Scientist: The target is archease, from an Armatimonadota bacterium.
Target sequence: MCIRWYPSLRMTSERTFTILEHTADKGIYAKGRTMGEAFESAAYGMFSLFVNPKNYVPTASREVQIYADDREQLLWKWLSELIFDFEVEKRLPLDFRITDIDDTHLTAKVYYRKVGEDIEFRGSNVKAVTFHQLEVAEKDGIWHVQVYFDV
Starting binder sequence, the first template: QRYSEELRRARREYEEARAEYRRAYRKYYRSLAELYAEYERARRDSDDDDEKYAAYEEYKANRKKAYHEYMEAAEAYYRAYRKYRAALRQ

The predicted pose of the binder on its target:
Amino acid sequence: MCIRWYPSLRMTSERTFTILEHTADKGIYAKGRTMGEAFESAAYGMFSLFVNPKNYVPTASREVQIYADDREQLLWKWLSELIFDFEVEKRLPLDFRITDIDDTHLTAKVYYRKVGEDIEFRGSNVKAVTFHQLEVAEKDGIWHVQVYFDV
Amino acid sequence: QRYSEELRRARREYEEARAEYRRAYRKYYRSLAELYAEYERARRDSDDDDEKYAAYEEYKANRKKAYHEYMEAAEAYYRAYRKYRAALRQ
């Protein structure tokens, strides 16, 4: 049995999310040391609203390329693509690697497994990404994103 | 005034695009349900694996088409939103 080695998360790089508590809608505030890390955190946070991703292991991956008019639309399209994977393709995305990103374009690798009966869902799944308070910004060297969902 | 009219027009266009988007959203999810039901009937009625495979490929193609139509409405809504926000900052 391997001793679990847990590399500490980079103390100056924070890839994380927070569920927004003060609204009737469900939302995510996420951050990272780069825009890509913030987008990864947002994706992980979105699925965490209705599943526990750490309980499952990816079995496949795919490449994603997205074009948008600005940062906010890029975030919106990124999360919408993942909802497409879940709702239409019956894939459960579990991990995300943004490999290239700027204000209008991203490439990523999405790690997923098939949606199946062994997956424990909690609450209602996310149906759509909204424009309500949609924001992508950098402040003091940290990237933040904010987004709300229809559930 | 002239920019008050521009703001009112931008708001109206935004609200119209939002309504169109919400209709496209409902249509999209209704289409998904209909496409799945159509696929399941074709699969159950087939006695040939090649026909089952073809039915599944048709279902996937139609899902993708429906998604693209939905995304066109979503992009139009976003552009109207940006225009309205720009008018508010005048």

Colleague: Every structure and every effect on binding here is computed, read from how a structure prediction model scores the interface; nothing was measured.

Scientist: Take Y67W/A74M/Y78T, all on the binder's helix 2. In the template, Y67 packs against the target's F84, A74 against its W76, and Y78 hydrogen-bonds to D70 while resting on Q73 and F131. What happens to binding in this variant?

Colleague: It likely goes down, by a wide margin, so the template stays. The model settles on no reliable placement, leaving no new contacts to read. Threonine is much smaller than tyrosine and has no ring to lay on F131, which may contribute, but the three mutations can't be separated.

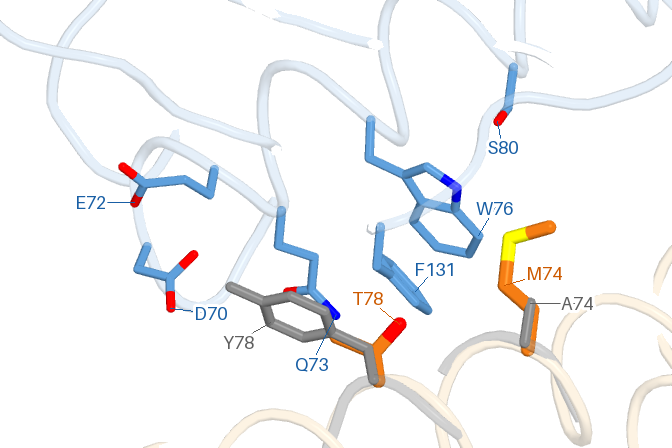
Close-up of Y78T and A74M, the variant laid onto the earlier design's pose, with the old side chains gray, the new ones orange and target residues D70, E72, Q73, W76, S80 and F131 blue. Here and below, any dashes link polar atoms that lie close in one sampled model; the discussion ignores those that don't recur across predictions.

Scientist: Next, Y67F/A74E. The old residues are the same Y67, on F84, and A74, on W76. Is this pair deleterious to binding of the target?

Colleague: Yes, strongly deleterious by prediction, and the template is unchanged. Again the complex has no dependable pose. One plausible factor is that A74E puts a negative charge where a small apolar side chain met W76, though Y67F came along with it.

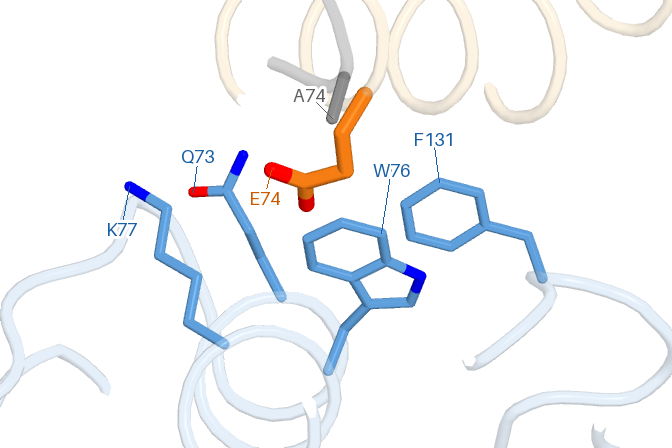
Close-up of A74E, with target residues Q73, W76, K77 and F131.

Scientist: K60V, also on helix 2. K60 has no lasting contact with the target in this template. Would the mutation tighten or loosen the grip?

Colleague: Loosen it, the model expects, so K60 stays. The binder is no longer placed with confidence. Since K60 was touching nothing steadily, the contacts don't explain the loss.

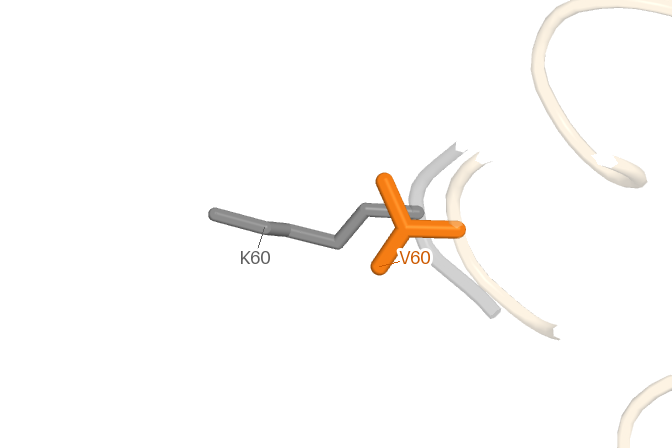
Close-up of K60V; no target residue is close enough to be drawn.

Scientist: Now Y67I alone, with Y67 still packing on F84. So if I introduce it, does binding go down?

Colleague: Yes, it is predicted to drop, and Y67 is kept. No trustworthy pose comes out. Isoleucine is apolar but has no aromatic ring to set against F84, which may be the cost.

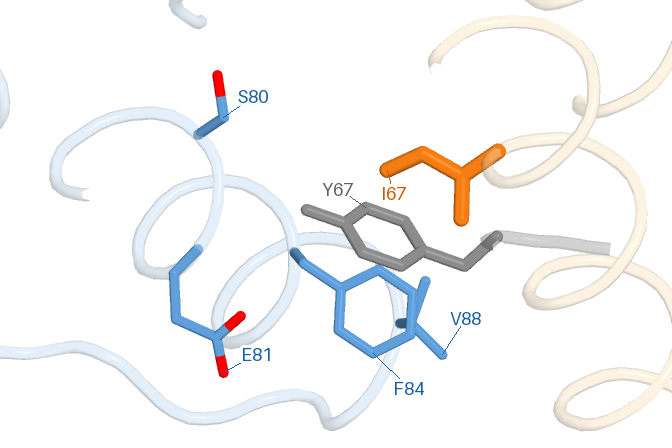
Close-up of Y67I, with target residues S80, E81, F84 and V88.

Scientist: Evaluate how A42K/R63M/Y67F affects this binder compared with the template. A42, on helix 1, has no steady contact. R63, on helix 2, packs on V88 and hydrogen-bonds to its backbone, and Y67 packs on F84.

Colleague: It probably outperforms the template by a large margin, and all three mutations carry forward. M63 now packs on both F84 and V88, and F67 on F84 and S80. K42 still touches nothing steadily. Elsewhere, Y59 gains packing on V88 and K60 a salt bridge with E89, while Y81 loses F131. Apolar side chains probably suit the F84 and V88 patch, but the credit can't be divided among the three.

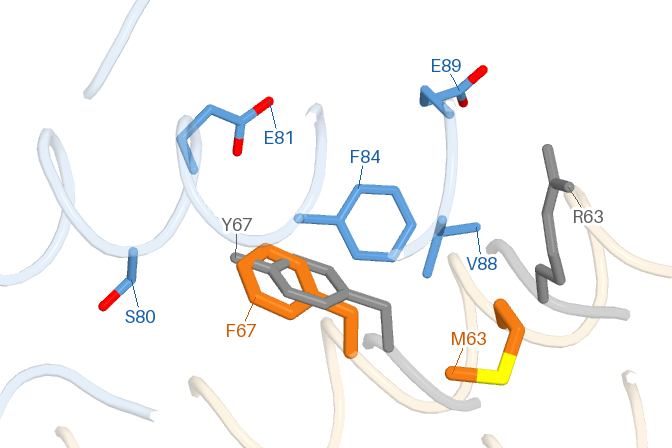
Close-up of Y67F and R63M, with target residues S80, E81, F84, V88 and E89.

Scientist: On that new template, R79Q. R79, on helix 2, forms a salt bridge with D69 in a target loop. What happens to binding in the R79Q variant?

Colleague: It likely goes down, so R79 stays. Q79 keeps a hydrogen bond to D69, but glutamine is neutral and can't pair its charge. Y29 and L32 pick up contacts with E87, while M63 loses F84 and M71 loses K77 and S80. The missing charge pair is the likeliest reason.

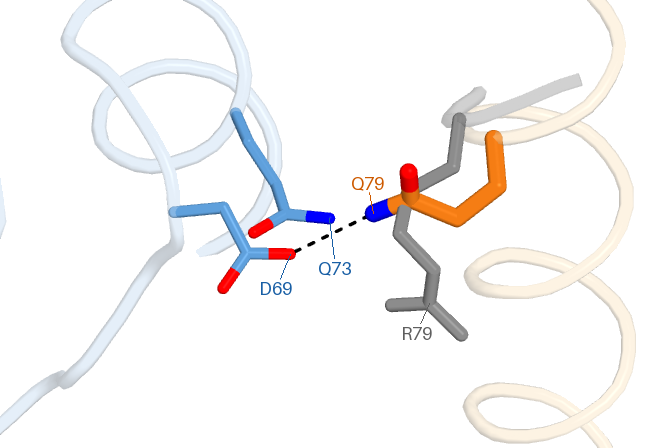
Close-up of R79Q, with target residues D69 and Q73.

Scientist: K60V again, but in this template K60 has its salt bridge with E89. Is K60V deleterious to binding of the target?

Colleague: No; it is predicted to be advantageous, and V60 joins the template. That reverses the earlier result, in a different background. V60 only grazes E89. Y29 now packs on E87 and hydrogen-bonds to it, and Y36 packs on K90, while M71 loses K77 and A74 loses F131. The contacts don't fully explain the gain: R79Q brought the same Y29 contacts and still came out worse.

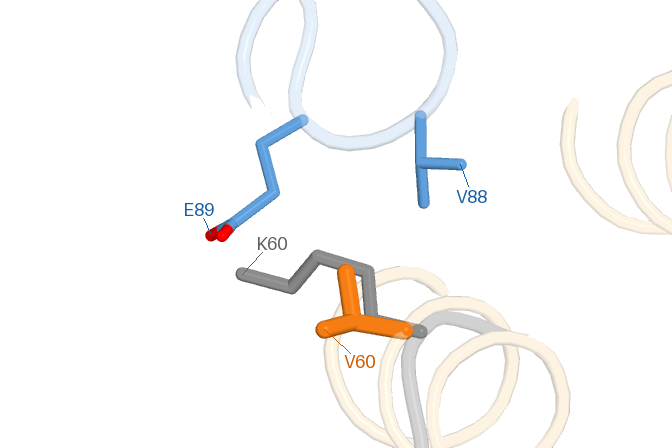
Close-up of K60V, with target residues V88 and E89.

Scientist: Y77I, on helix 2. Y77 packs on F131, in a target loop. Would it tighten or loosen the grip on the target?

Colleague: Loosen it, by prediction, so Y77 remains. I77 still reaches F131, but F67 loses its contact with S80. Isoleucine can't offer F131 a ring, which may be why similar contact is worth less.

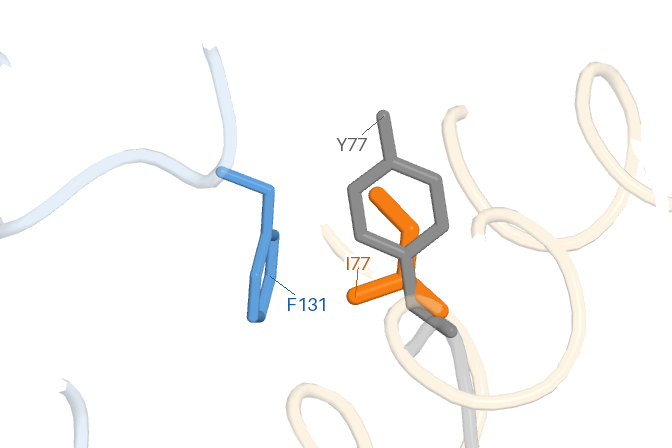
Close-up of Y77I, with target residue F131.

Scientist: Then Y21T/Y25W/Y59V. On helix 1, Y21 only brushes V129 and Y25 packs on A128. On helix 2, Y59 packs on V88 and hydrogen-bonds to its backbone. So if I introduce all three, does binding go down?

Colleague: Yes, it is expected to drop sharply; the template holds. W25 packs on K127 as well as A128, but T21 and V59 have no steady contact. Y29 loses its contacts with E87 and its hydrogen bond to the K127 backbone, though K64 gains a salt bridge with E89. Valine has no hydroxyl to replace the bond Y59 made, a likely part of the loss, though the mutations came together.

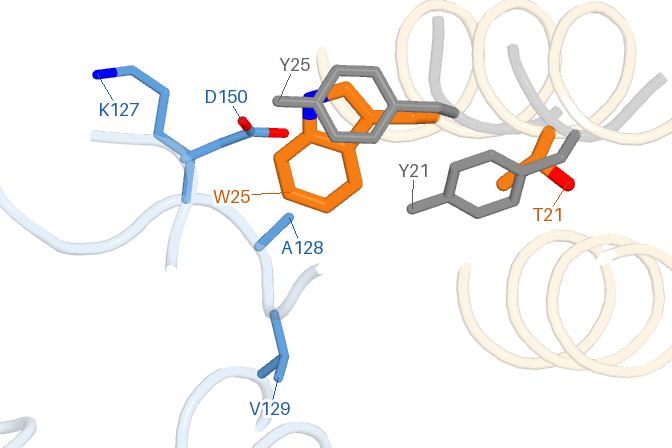
Close-up of Y25W and Y21T, with target residues K127, A128, V129 and D150.

Scientist: Evaluate L32F/F67L against the template. L32, on helix 1, packs on V88; F67, on helix 2, packs on S80 and F84.

Colleague: It probably underperforms the template by a wide margin, so neither is kept. F32 adds E87 to V88, but L67 keeps only F84. M71 gains K77 and E75 loses its packing there. Losing the ring at 67 may matter, as it may have in Y67I, but L32F is not ruled out.

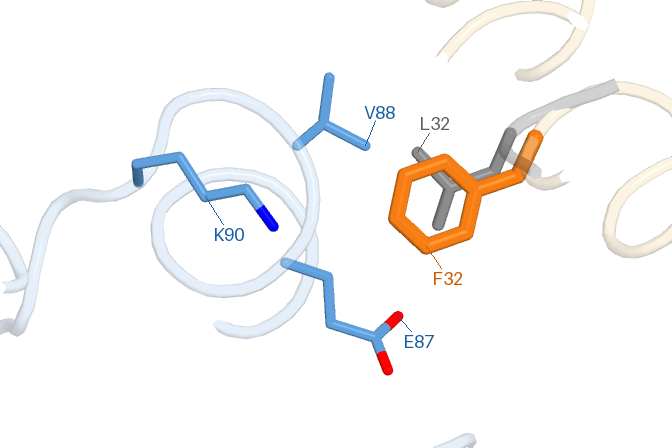
Close-up of L32F, with target residues E87, V88 and K90.

Scientist: Q1E, in the loop at the start of the binder, where Q1 has no steady contact. What happens to binding in the Q1E variant?

Colleague: It likely stays put, and the template keeps Q1. E1 has no steady contact either, so the added charge probably has nothing on the target to act on.

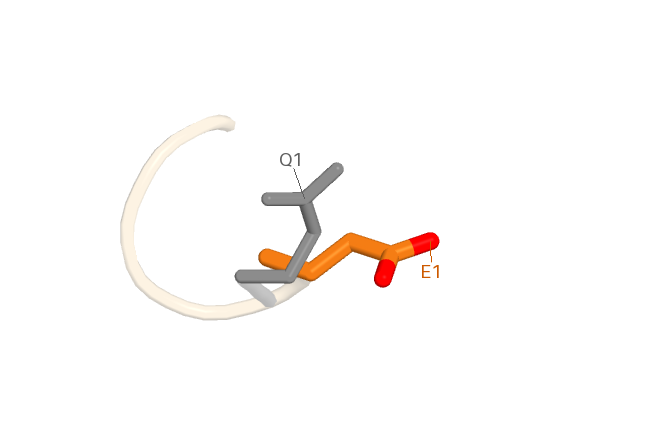
Close-up of Q1E; no target residue is close enough to be drawn.

Scientist: Y59K/Y70Q, both on helix 2. Y59 has its V88 packing and backbone hydrogen bond, and Y70 lightly touches A128. Is this pair deleterious to binding of the target?

Colleague: Yes, strongly so in the model, and the template stands. Neither new residue holds a steady contact, and the whole binder shifts. Y29 loses E87 and K127, while Y28 bonds to the K127 backbone and salt bridges form from R43 to E117 and K64 to E89. Those gains don't appear to compensate. Lysine lacks the ring that packed on V88, a probable factor, though Y70Q shares the blame.

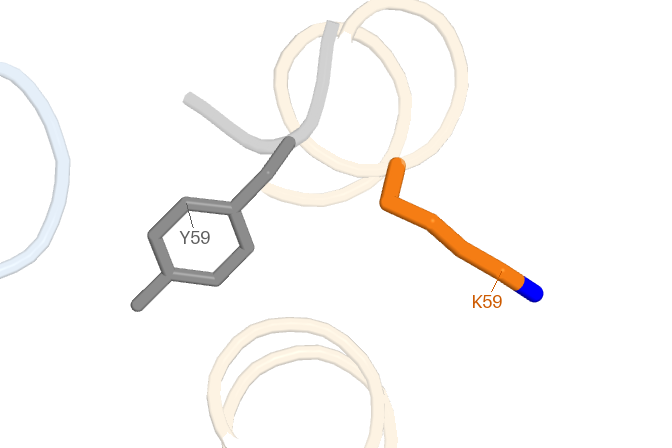
Close-up of Y59K, the old binder laid onto the new pose; no target residue is close enough to be drawn.

Scientist: A86R, near the end of helix 2, where A86 has no steady contact. Would it tighten or loosen the grip on the target?

Colleague: Neither, likely, so A86 stays. R86 finds no steady partner, which fits a position away from the interface.

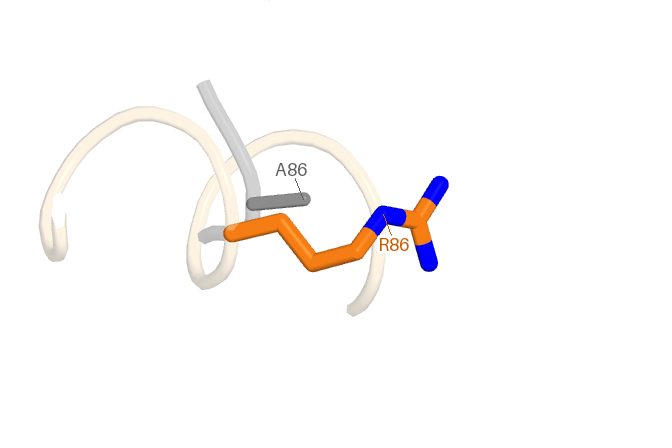
Close-up of A86R; no target residue is close enough to be drawn.

Scientist: Y21E/Y25W/E75D. Y21 brushes V129, Y25 packs on A128, and E75, on helix 2, packs on K77 and forms a salt bridge with it. So if I introduce these, does binding go down?

Colleague: No, it is predicted to hold steady, and the template is unchanged. E21 touches nothing steadily, and W25 still packs on A128. D75 keeps the salt bridge and adds a hydrogen bond to Q73. Y70 gains W76, and M71 gains K77. Aspartate carries the same charge as glutamate, which may be why little changes there.

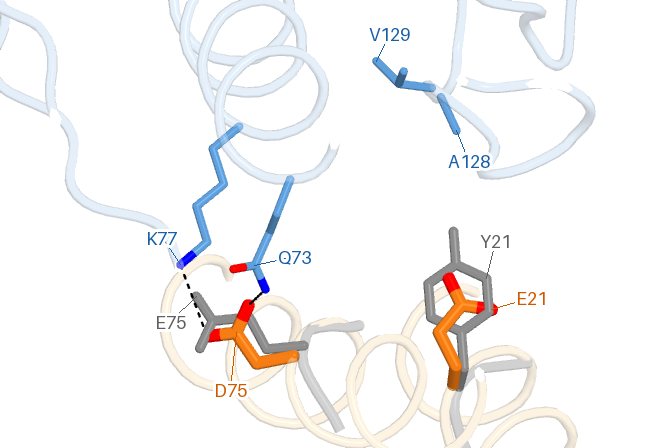
Close-up of E75D and Y21E, with target residues Q73, K77, A128 and V129.

Scientist: Evaluate A74L/E75V against the template. A74 packs on W76, and E75 has its packing and salt bridge with K77.

Colleague: It probably outperforms the template, and both mutations carry forward. L74 packs on W76 and F131, and V75 on W76, at the price of the K77 salt bridge. Y78 also gains W76 and Y81 gains F131, while M71 loses W76. More apolar surface against those two aromatic residues is the likely reason, shared between the two mutations.

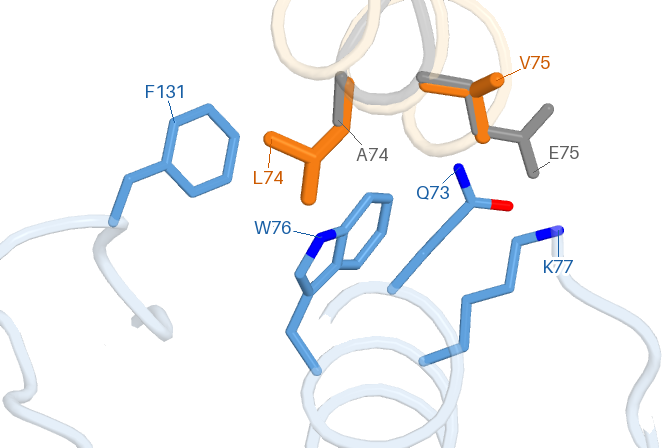
Close-up of E75V and A74L, with target residues Q73, W76, K77 and F131.

Scientist: Which design ends up best?

Colleague: This one, carrying A42K, K60V, R63M, Y67F, A74L and E75V. It is predicted to bind far better than the starting design.
Final binder sequence: QRYSEELRRARREYEEARAEYRRAYRKYYRSLAELYAEYERKRRDSDDDDEKYAAYEEYVANMKKAFHEYMEALVAYYRAYRKYRAALRQ

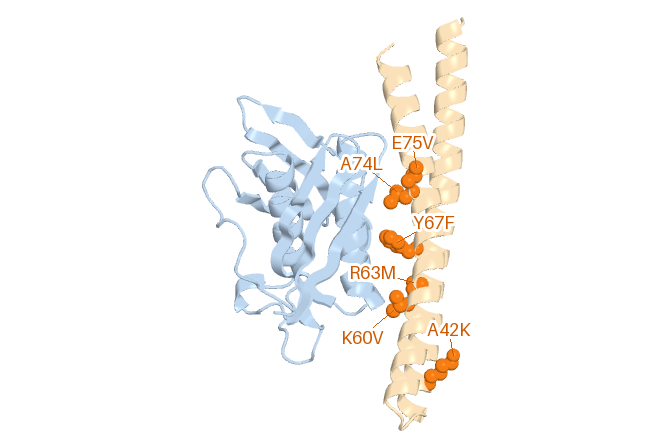
The whole final complex, target pale blue and binder pale orange, with the side chains that differ from the start as orange spheres.

Scientist: So what does this target want from a binder?

Colleague: The predictions favor a helix 2 that is apolar and aromatic along its middle, with charge kept for the acidic loop. Methionine at 63 and phenylalanine at 67 cover the target's F84, with V88 beside it. Both aliphatic replacements at 67 did worse, though only Y67I was tested alone. Leucine at 74 and valine at 75 cover W76, and L74, Y77, Y78 and Y81 surround F131. Y77 is best left aromatic.

Y59 looks valuable for its hydrogen bond to the V88 backbone: both designs that replaced it fell far, each with other mutations present. R79 should keep its positive charge for D69. R82 pairs with D70 in the same way, but was never varied. On helix 1, Y29 reaches E87 and K127, also untested directly.

What to avoid is a neutral residue at 79, an aliphatic one at 67 or 77 and, more tentatively, an acidic one at 74. Changes at 1 and 86, out of the target's reach, are expected to do little. And K60V, worse in one background and better in another, is a reason to retest a mutation once its neighbors change.